# Editing a minibinder against an archaeal glycosyl transferase family protein

Our target was the glycosyl transferase family 28 C-terminal domain-containing protein from a Candidatus Diapherotrites archaeon.

Target sequence: MQKIIFIAVGTHPMQFNRLLEEIDKLIGNKKLVGNIFAQTGYSTYAPKHCKYSKFLDFGAFKKRMKSADLIITHGGEGIIGTALQMSKKMIIVPRLKKFNEHTNDHQLEITKAVASAGNAIAVYDIAELENALKQINEIKLKQTAHAKGIIKIIEGFLNEK

Starting minibinder: MSEEAIRKKFRKLKIKLKILLWRNNGDLSPEEIEKLLDRFQKKFERIYKRGEYKKVFDKFEKL

Co-folded model of the target and the binder:
């Protein structure tokens, strides 16, 4: 079975062509192989080597995420949270202010935290994406059974005087 | 610790809790998780005003 790869740049109106161009180059050079689909959003670059759509409705987006073996995405908390809930491997390329991809660097904090927790590989310099692709097959997402325990601890704390 | 250092530590704790909740949480939607963490933030502000912020870290840092 061919690996299913979902690429999502999010819906922020600023450009994220840095990711899309590198992904397309890696597909064309056979460094990224699989059944690849990209959600390109407001970004103007149109991939030459994979299928894409600018926007997906919520159901279609969720189906793409559920079927994916690998998610390559920006540092958006919504898609990161959904991917972790679905136990998906991720490569995260945060949008950066210096590339005019967002108005600030707010995606860095969540990206660093998720990568430090061993749940994803963070890519800050797009030239490192190829190495992340080689390494992601060896990563094992940590599964924790104590999420219900955490909710109880937080709720108990919230109810204390 | 300075107020800035305390608040930075709390922000990091909140992110850690968010990731833990995302990983293994079939019972709460992402929206419900955000509401829970907002209540947690508000509780921290009250505890901080009382000078009791160490209780938060003592309780949650080992998760």
């Amino acid at each position: 079975m061919q690996k299913i790869i979902f690429i999502a740049v999010g819906t922020h109106p600023m450009q994220f062509n840095r990711l899309l161009e590198e992904i397309d180059k890696l597909i064309g050079n056979k460094k990224l192989v699989g059944n690849i689909f990209a959600q390109t959003g407001y970004s103007t670059y149109a991939p030459k080597h994979c299928k894409y759509s600018k926007f997906l409705d919520f159901g279609a987006f969720k189906k793409r995420m559920k079927s994916a073996d690998l998610i390559i995405t920006h540092g958006g908390e919504g898609i990161i949270g959904t991917a972790l809930q679905m136990s998906k491997k991720m490569i995260i390329v945060p949008r950066l202010k210096k590339f005019n991809e967002h108005t600030n660097d707010h995606q860095l904090e969540i990206t660093k935290a998720v990568a430090s927790a061993g749940n994803a590989i963070a890519v800050y310099d797009i030239a490192e994406l190829e190495n992340a692709l080689k390494q992601i097959n060896e990563i094992k997402l940590k599964q924790t059974a104590h999420a219900k325990g955490i909710i109880k601890i937080i709720e108990g704390f919230l109810n204390e005087k | 610790m300075s107020e800035e250092a305390i608040r930075k530590k709390f922000r990091k704790l909140k992110i850690k809790l968010k990731i833990l909740l995302w990983r293994n949480n079939g019972d709460l939607s992402p929206e419900e998780i955000e509401k829970l963490l907002d209540r947690f933030q508000k509780k921290f502000e009250r505890i901080y005003k009382r000078g009791e912020y160490k209780k938060v870290f003592d309780k949650f840092e080992k998760l």

All the structures and effects here came from computation, not from experiment.

## Mutant 1

We began with two binder edits, N to F at position 24 and L to F at position 63. Our model estimated that they did not change binding. F63 reached more of the target, adding H146, A147 and I150, but F24 could not keep asparagine's hydrogen bond to the target's T144 backbone. Perhaps gain and loss cancelled. The starting design remained the parent sequence, our best so far.

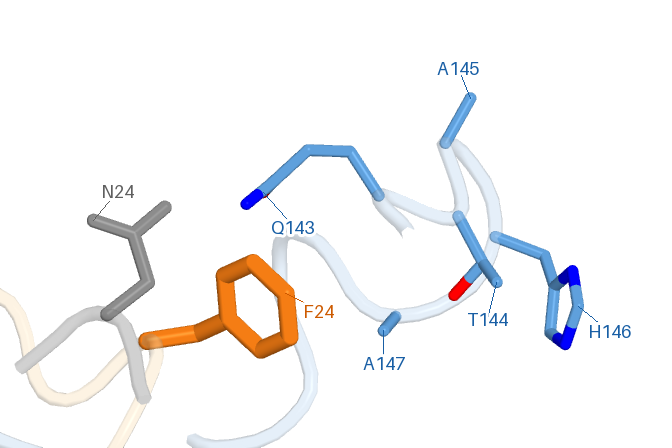
N to F at position 24 near target T144 and A147, with the old side chain gray, the new one orange and target residues blue. These views use one predicted model apiece and draw its polar contacts as dashes; the discussion ignores those that don't recur across predictions.

## Mutant 2

For R to Q at position 23, we expected stronger binding than the parent sequence's. This first-helix residue kept its hydrogen bond to target N119 and switched backbone partners from A117 to K142. A shorter, neutral amide may have fitted better, and three binder leucines also gained contacts. We carried the edit forward.

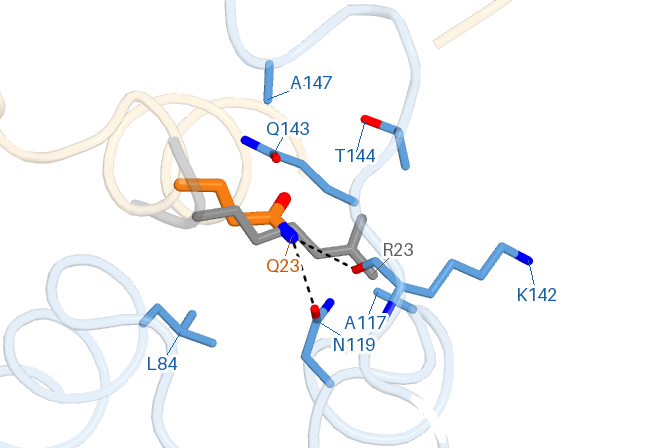
R to Q at position 23, with target A117, N119 and K142.

## Mutant 3

With W to F at position 22 and N to Q at position 24, affinity was estimated to be lower than that of the parent sequence. The smaller ring lost target E77, I80 and I110 while picking up Q85, and Q24 gained a hydrogen bond to the target's A147 backbone. Losing tryptophan's broad surface seemed the likelier cause, though the pairing left that open.

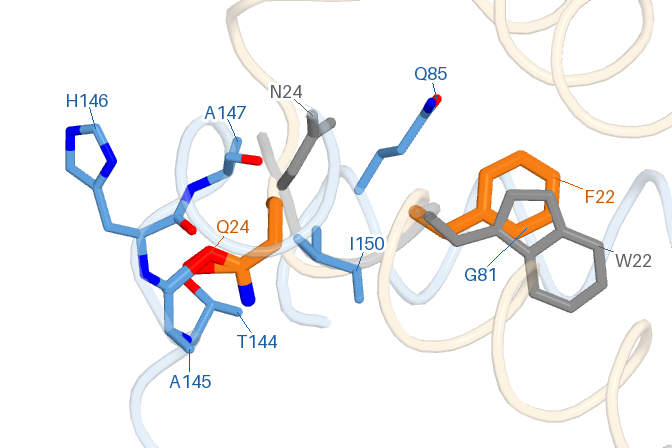
W to F at position 22 and N to Q at position 24, with target G81, Q85 and A147.

## Mutant 4

Next came K to Y at position 18, which our model estimated sharply diminished binding. The lysine had formed a salt bridge with target E77. The uncharged tyrosine lay against target I110 instead, and binder I19 and W22 both lost touch with that residue. So the ring probably displaced its neighbors as well as removing a charge pair.

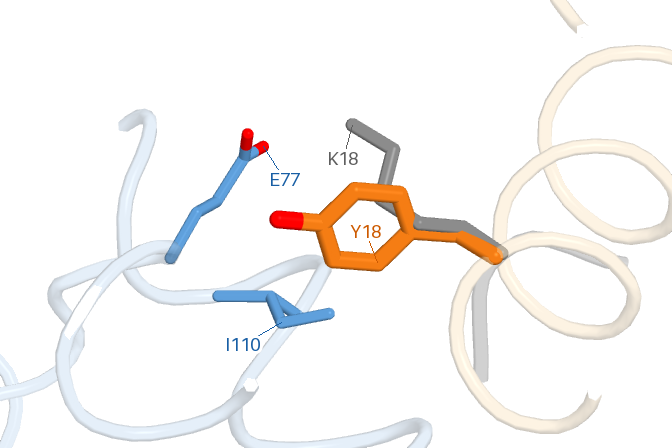
K to Y at position 18, with target E77 and I110.

## Mutant 5

For N to D at position 25, we expected binding on par with the parent sequence's. This loop asparagine had only grazed target Q85, and aspartate found no lasting partner, so apparently little was at stake. We kept asparagine.

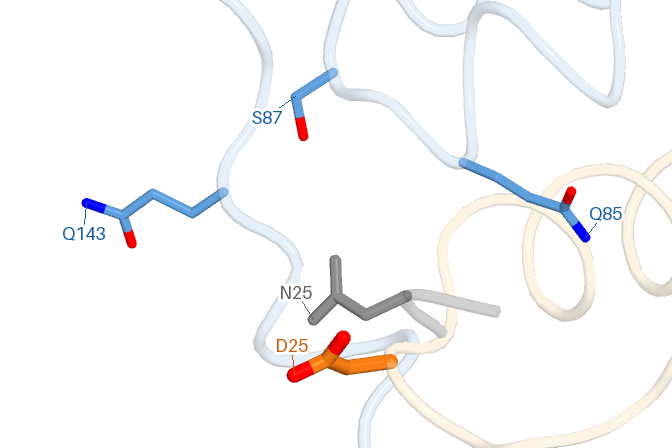
N to D at position 25, with target Q85, S87 and Q143.

## Mutant 6

Here we had L to A at position 21, G to P at position 26, P to V at position 30 and E to Q at position 34. Affinity was estimated to be higher than the parent sequence's. Q34 removed a negative charge near target E77, V30 met target G81, and binder N25 gained a backbone hydrogen bond to target Q85. A21 gave up most of leucine's packing. Less repulsion and a better seated loop were plausible reasons, but no edit was tested alone. All four went forward.

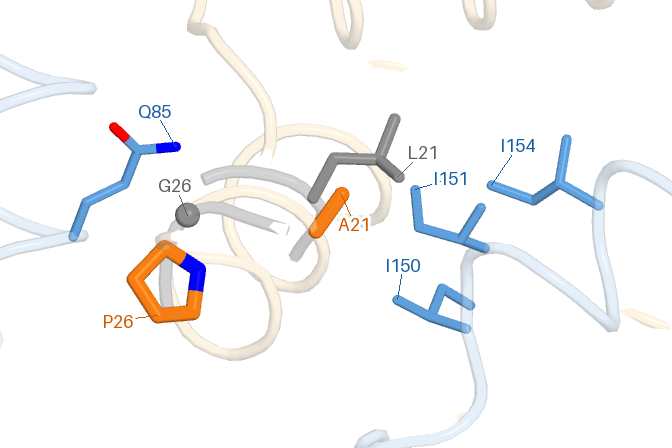
L to A at position 21 and G to P at position 26, with target Q85, I150 and I151.

## Mutant 7

We then combined I to Y at position 15, W to A at position 22, N to L at position 25 and L to I at position 28. Our model estimated that binding fell steeply. The loop kept its backbone bonds, and Y15 added a hydrogen bond to target E77. But A22 retained only target L84, losing E77, G81 and I110, which again suggested that tryptophan's bulk mattered.

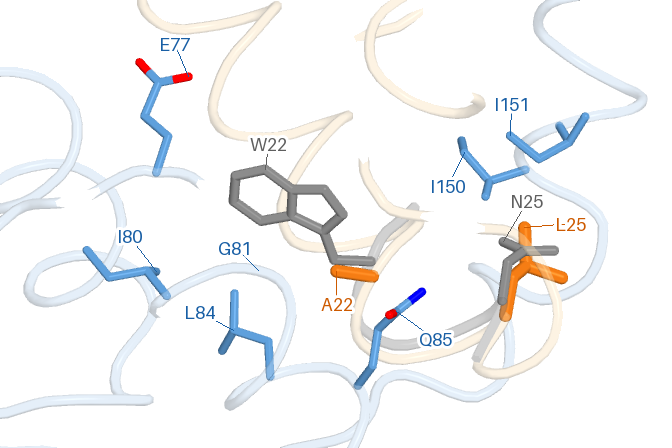
W to A at position 22 and N to L at position 25, with target G81, L84 and Q85.

## Mutant 8

For Q to H at position 23, N to Q at position 24, I to T at position 33 and K to R at position 43, we expected weaker binding than the parent sequence's. H23 lost the hydrogen bond to target N119, Q24 moved from target T144 to I150, and R43 shifted its bonds toward the target's last residue. T33 made no lasting contact. We could not single out a cause.

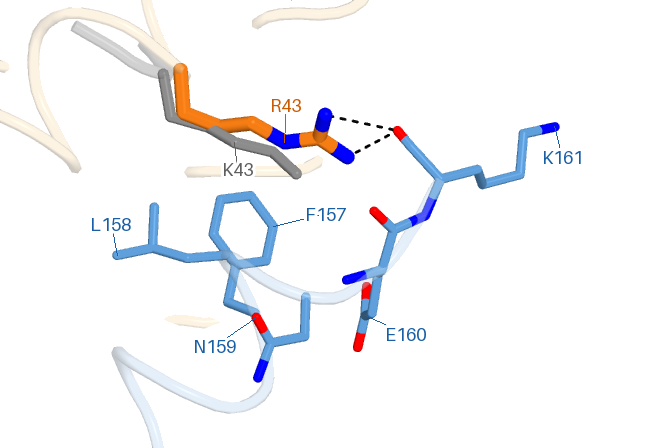
K to R at position 43, with target F157, L158, E160 and K161.

## Mutant 9

What about N to Q at position 24 alone? Its affinity was estimated to be close to that of the parent sequence, which we retained. A hydrogen bond to the target's I150 backbone replaced those to T144, apparently an even trade. That pointed to the accompanying edits as the trouble in mutant 8 and, less directly, mutant 3.

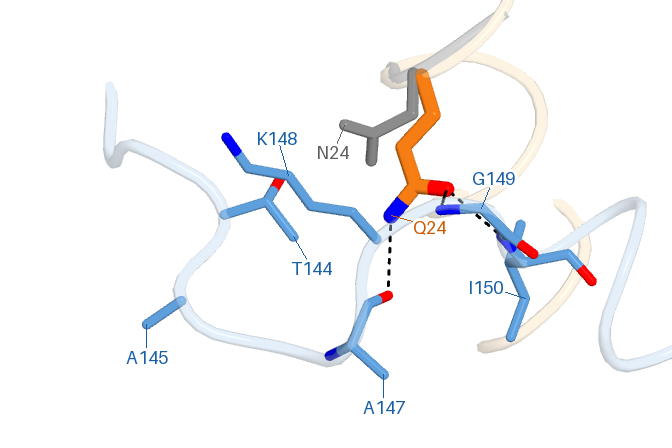
N to Q at position 24, with target T144, A147 and I150.

## Mutant 10

Our model estimated that I to L at position 15 left binding essentially unchanged. Leucine still touched target E109 and added I110 and A113. Extra contacts, then, did not guarantee a predicted gain, and isoleucine stayed.

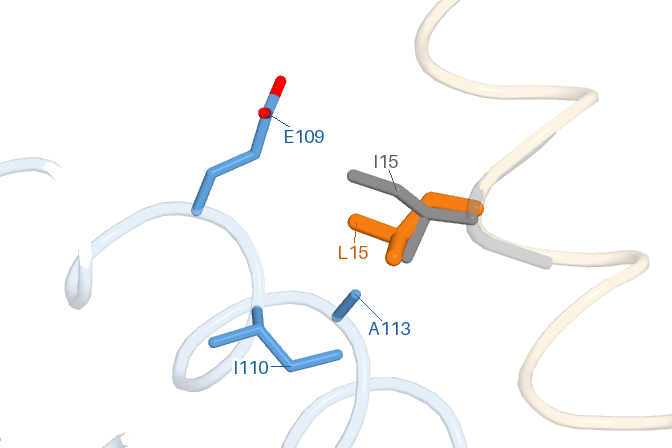
I to L at position 15, with target E109, I110 and A113.

## Mutant 11

This mutant carried L to M at position 17, K to D at position 18, A to V at position 21 and F to M at position 40. We expected far weaker binding than the parent sequence's. D18 put a negative charge beside target E77, turning a salt bridge into likely repulsion. That echoed mutant 4, although other changes, including M40's loss of target F157, could have contributed.

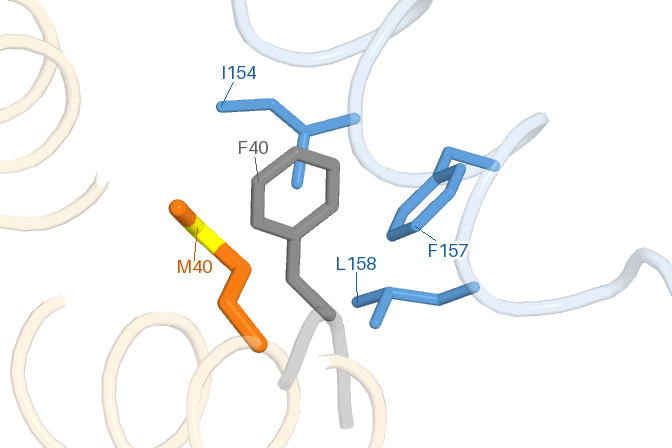
F to M at position 40, with target I154, F157 and L158.

## Mutant 12

With F to L at position 40 and K to R at position 55, estimated affinity was higher than the parent sequence's. L40, on the second helix, preserved the packing against target F157 and L158. On the third helix, where lysine had lacked a stable partner, R55 lay against target F157, formed a salt bridge with E160 and hydrogen-bonded to the K161 backbone. Arginine's reach offered an explanation, but the edits came together, and we kept both.

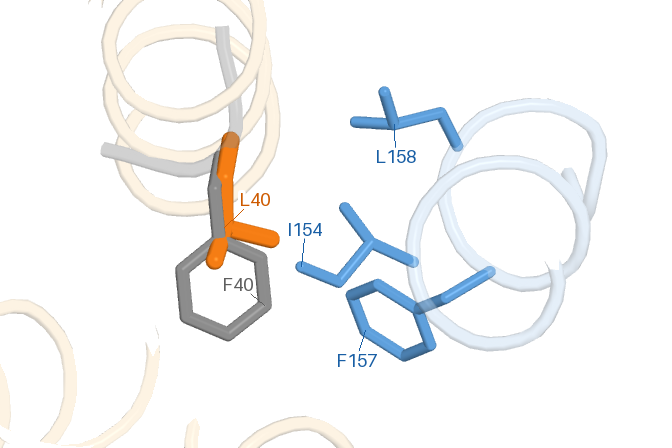
F to L at position 40, with target I154, F157 and L158.

## Mutant 13

Next were W to K at position 22, L to Q at position 28, R to Y at position 50 and L to H at position 63. Our model estimated that they greatly diminished binding. It could not place this mutant reliably, so we had no new contacts to interpret. W22 had rested against target L84 and I110, and L28 against target I151, so polar replacements may have suited those hydrophobic surfaces poorly.

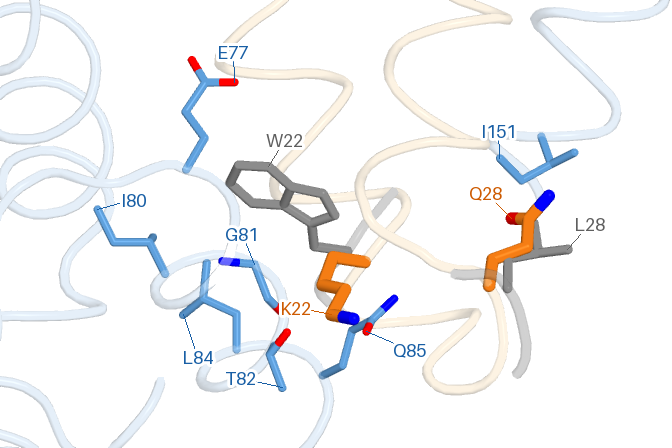
W to K at position 22 and L to Q at position 28, laid onto the parent sequence's pose, with target L84, Q85 and I151.

## Mutant 14

For I to F at position 19, we expected binding to be weaker than the parent sequence's. Isoleucine had nestled against target I110, A113 and V114. Phenylalanine went instead to target L84, A117 and N119, and binder Q23 lost its bond to N119. The ring was probably too large for the original spot.

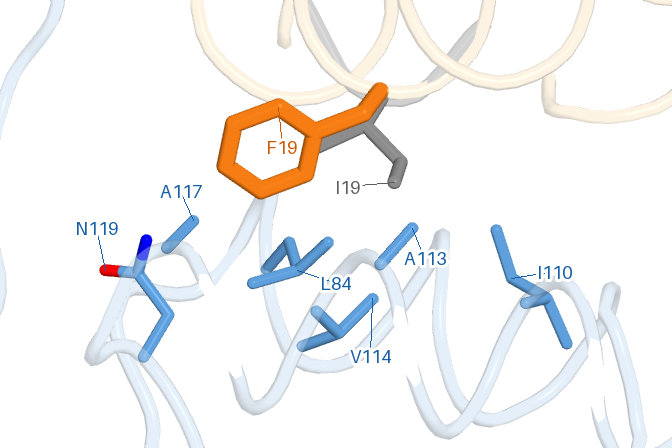
I to F at position 19, with target I110, A113, V114 and N119.

## Mutant 15

We tried R to D at position 11, N to R at position 24, L to I at position 36 and K to M at position 59. Affinity was estimated to be far below that of the parent sequence. Positions 11 and 59 lost their salt bridges to target E109 and E160, respectively, whereas I36 kept its packing and R24 still bonded to target T144. The missing charge pairs were the likeliest explanation, though neither was isolated.

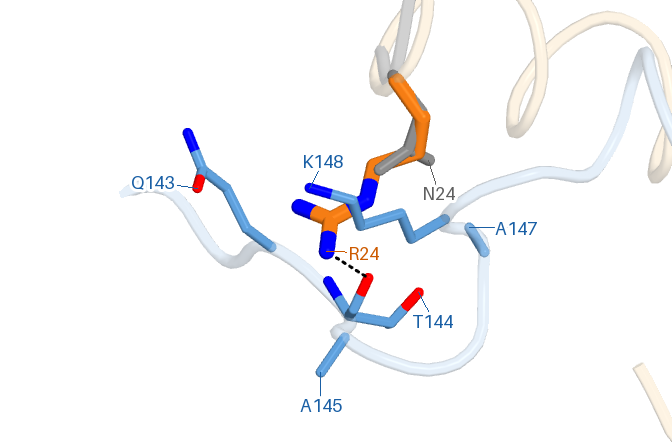
N to R at position 24, with target T144, A147 and K148.

## Mutant 16

Our model estimated that D to N at position 58 made no real difference to binding. Neither side chain held a contact with the target from this third-helix site, and the parent sequence stood.

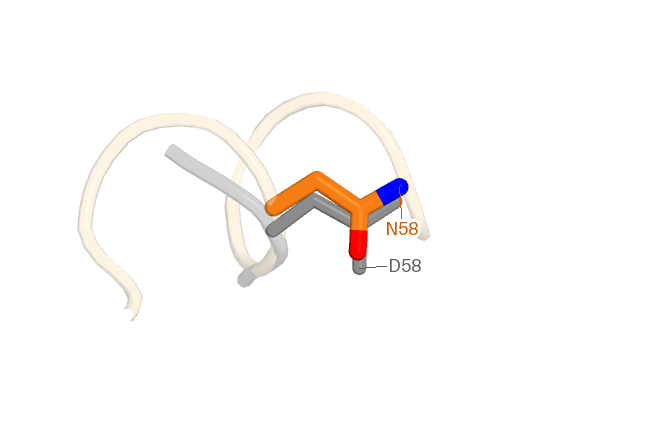
D to N at position 58, with no target residue near enough to draw.

## What the predictions favored

The best design was mutant 12, predicted to bind far better than the start, with a confidently modelled interface. It combined the edits of mutants 2, 6 and 12.

Final sequence: MSEEAIRKKFRKLKIKLKILAWQNNPDLSVEEIQKLLDRLQKKFERIYKRGEYKRVFDKFEKL

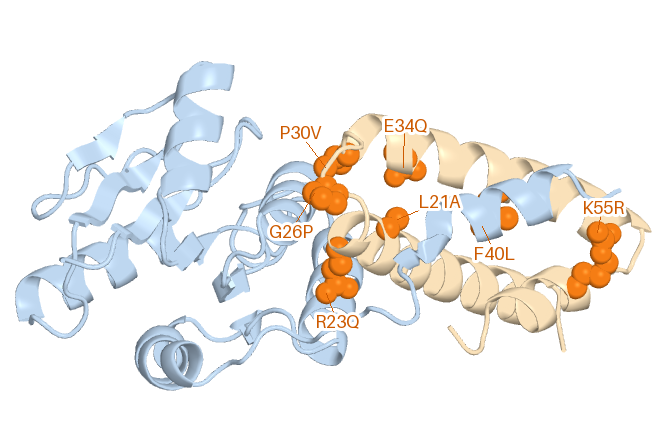
The final complex, with the target pale blue, the binder pale orange and side chains that differ from the start as orange spheres.

So what did this target want? On the binder's first helix, the predictions favored a broad tryptophan at 22 against target G81, L84 and I110, a compact isoleucine at 19, and glutamine at 23 bonding to target N119. In the best model, binder loop residues 25 and 28 made backbone hydrogen bonds with target Q85, while hydrophobic residues at binder positions 36, 40, 47, 56 and 60 covered the target's I154, F157 and L158.

Around that packing, the predictions favored positive side chains facing the target's glutamates: most clearly lysine at 18 for E77 and, judging from combined edits, arginine at 11 for E109 and arginine at 55 and lysine at 59 for E160. Binder positions 15, 24 and 58 tolerated conservative edits. The things to avoid, by these predictions, were negative charge near target E77, a smaller side chain at binder position 22, and aromatic rings at 18 or 19.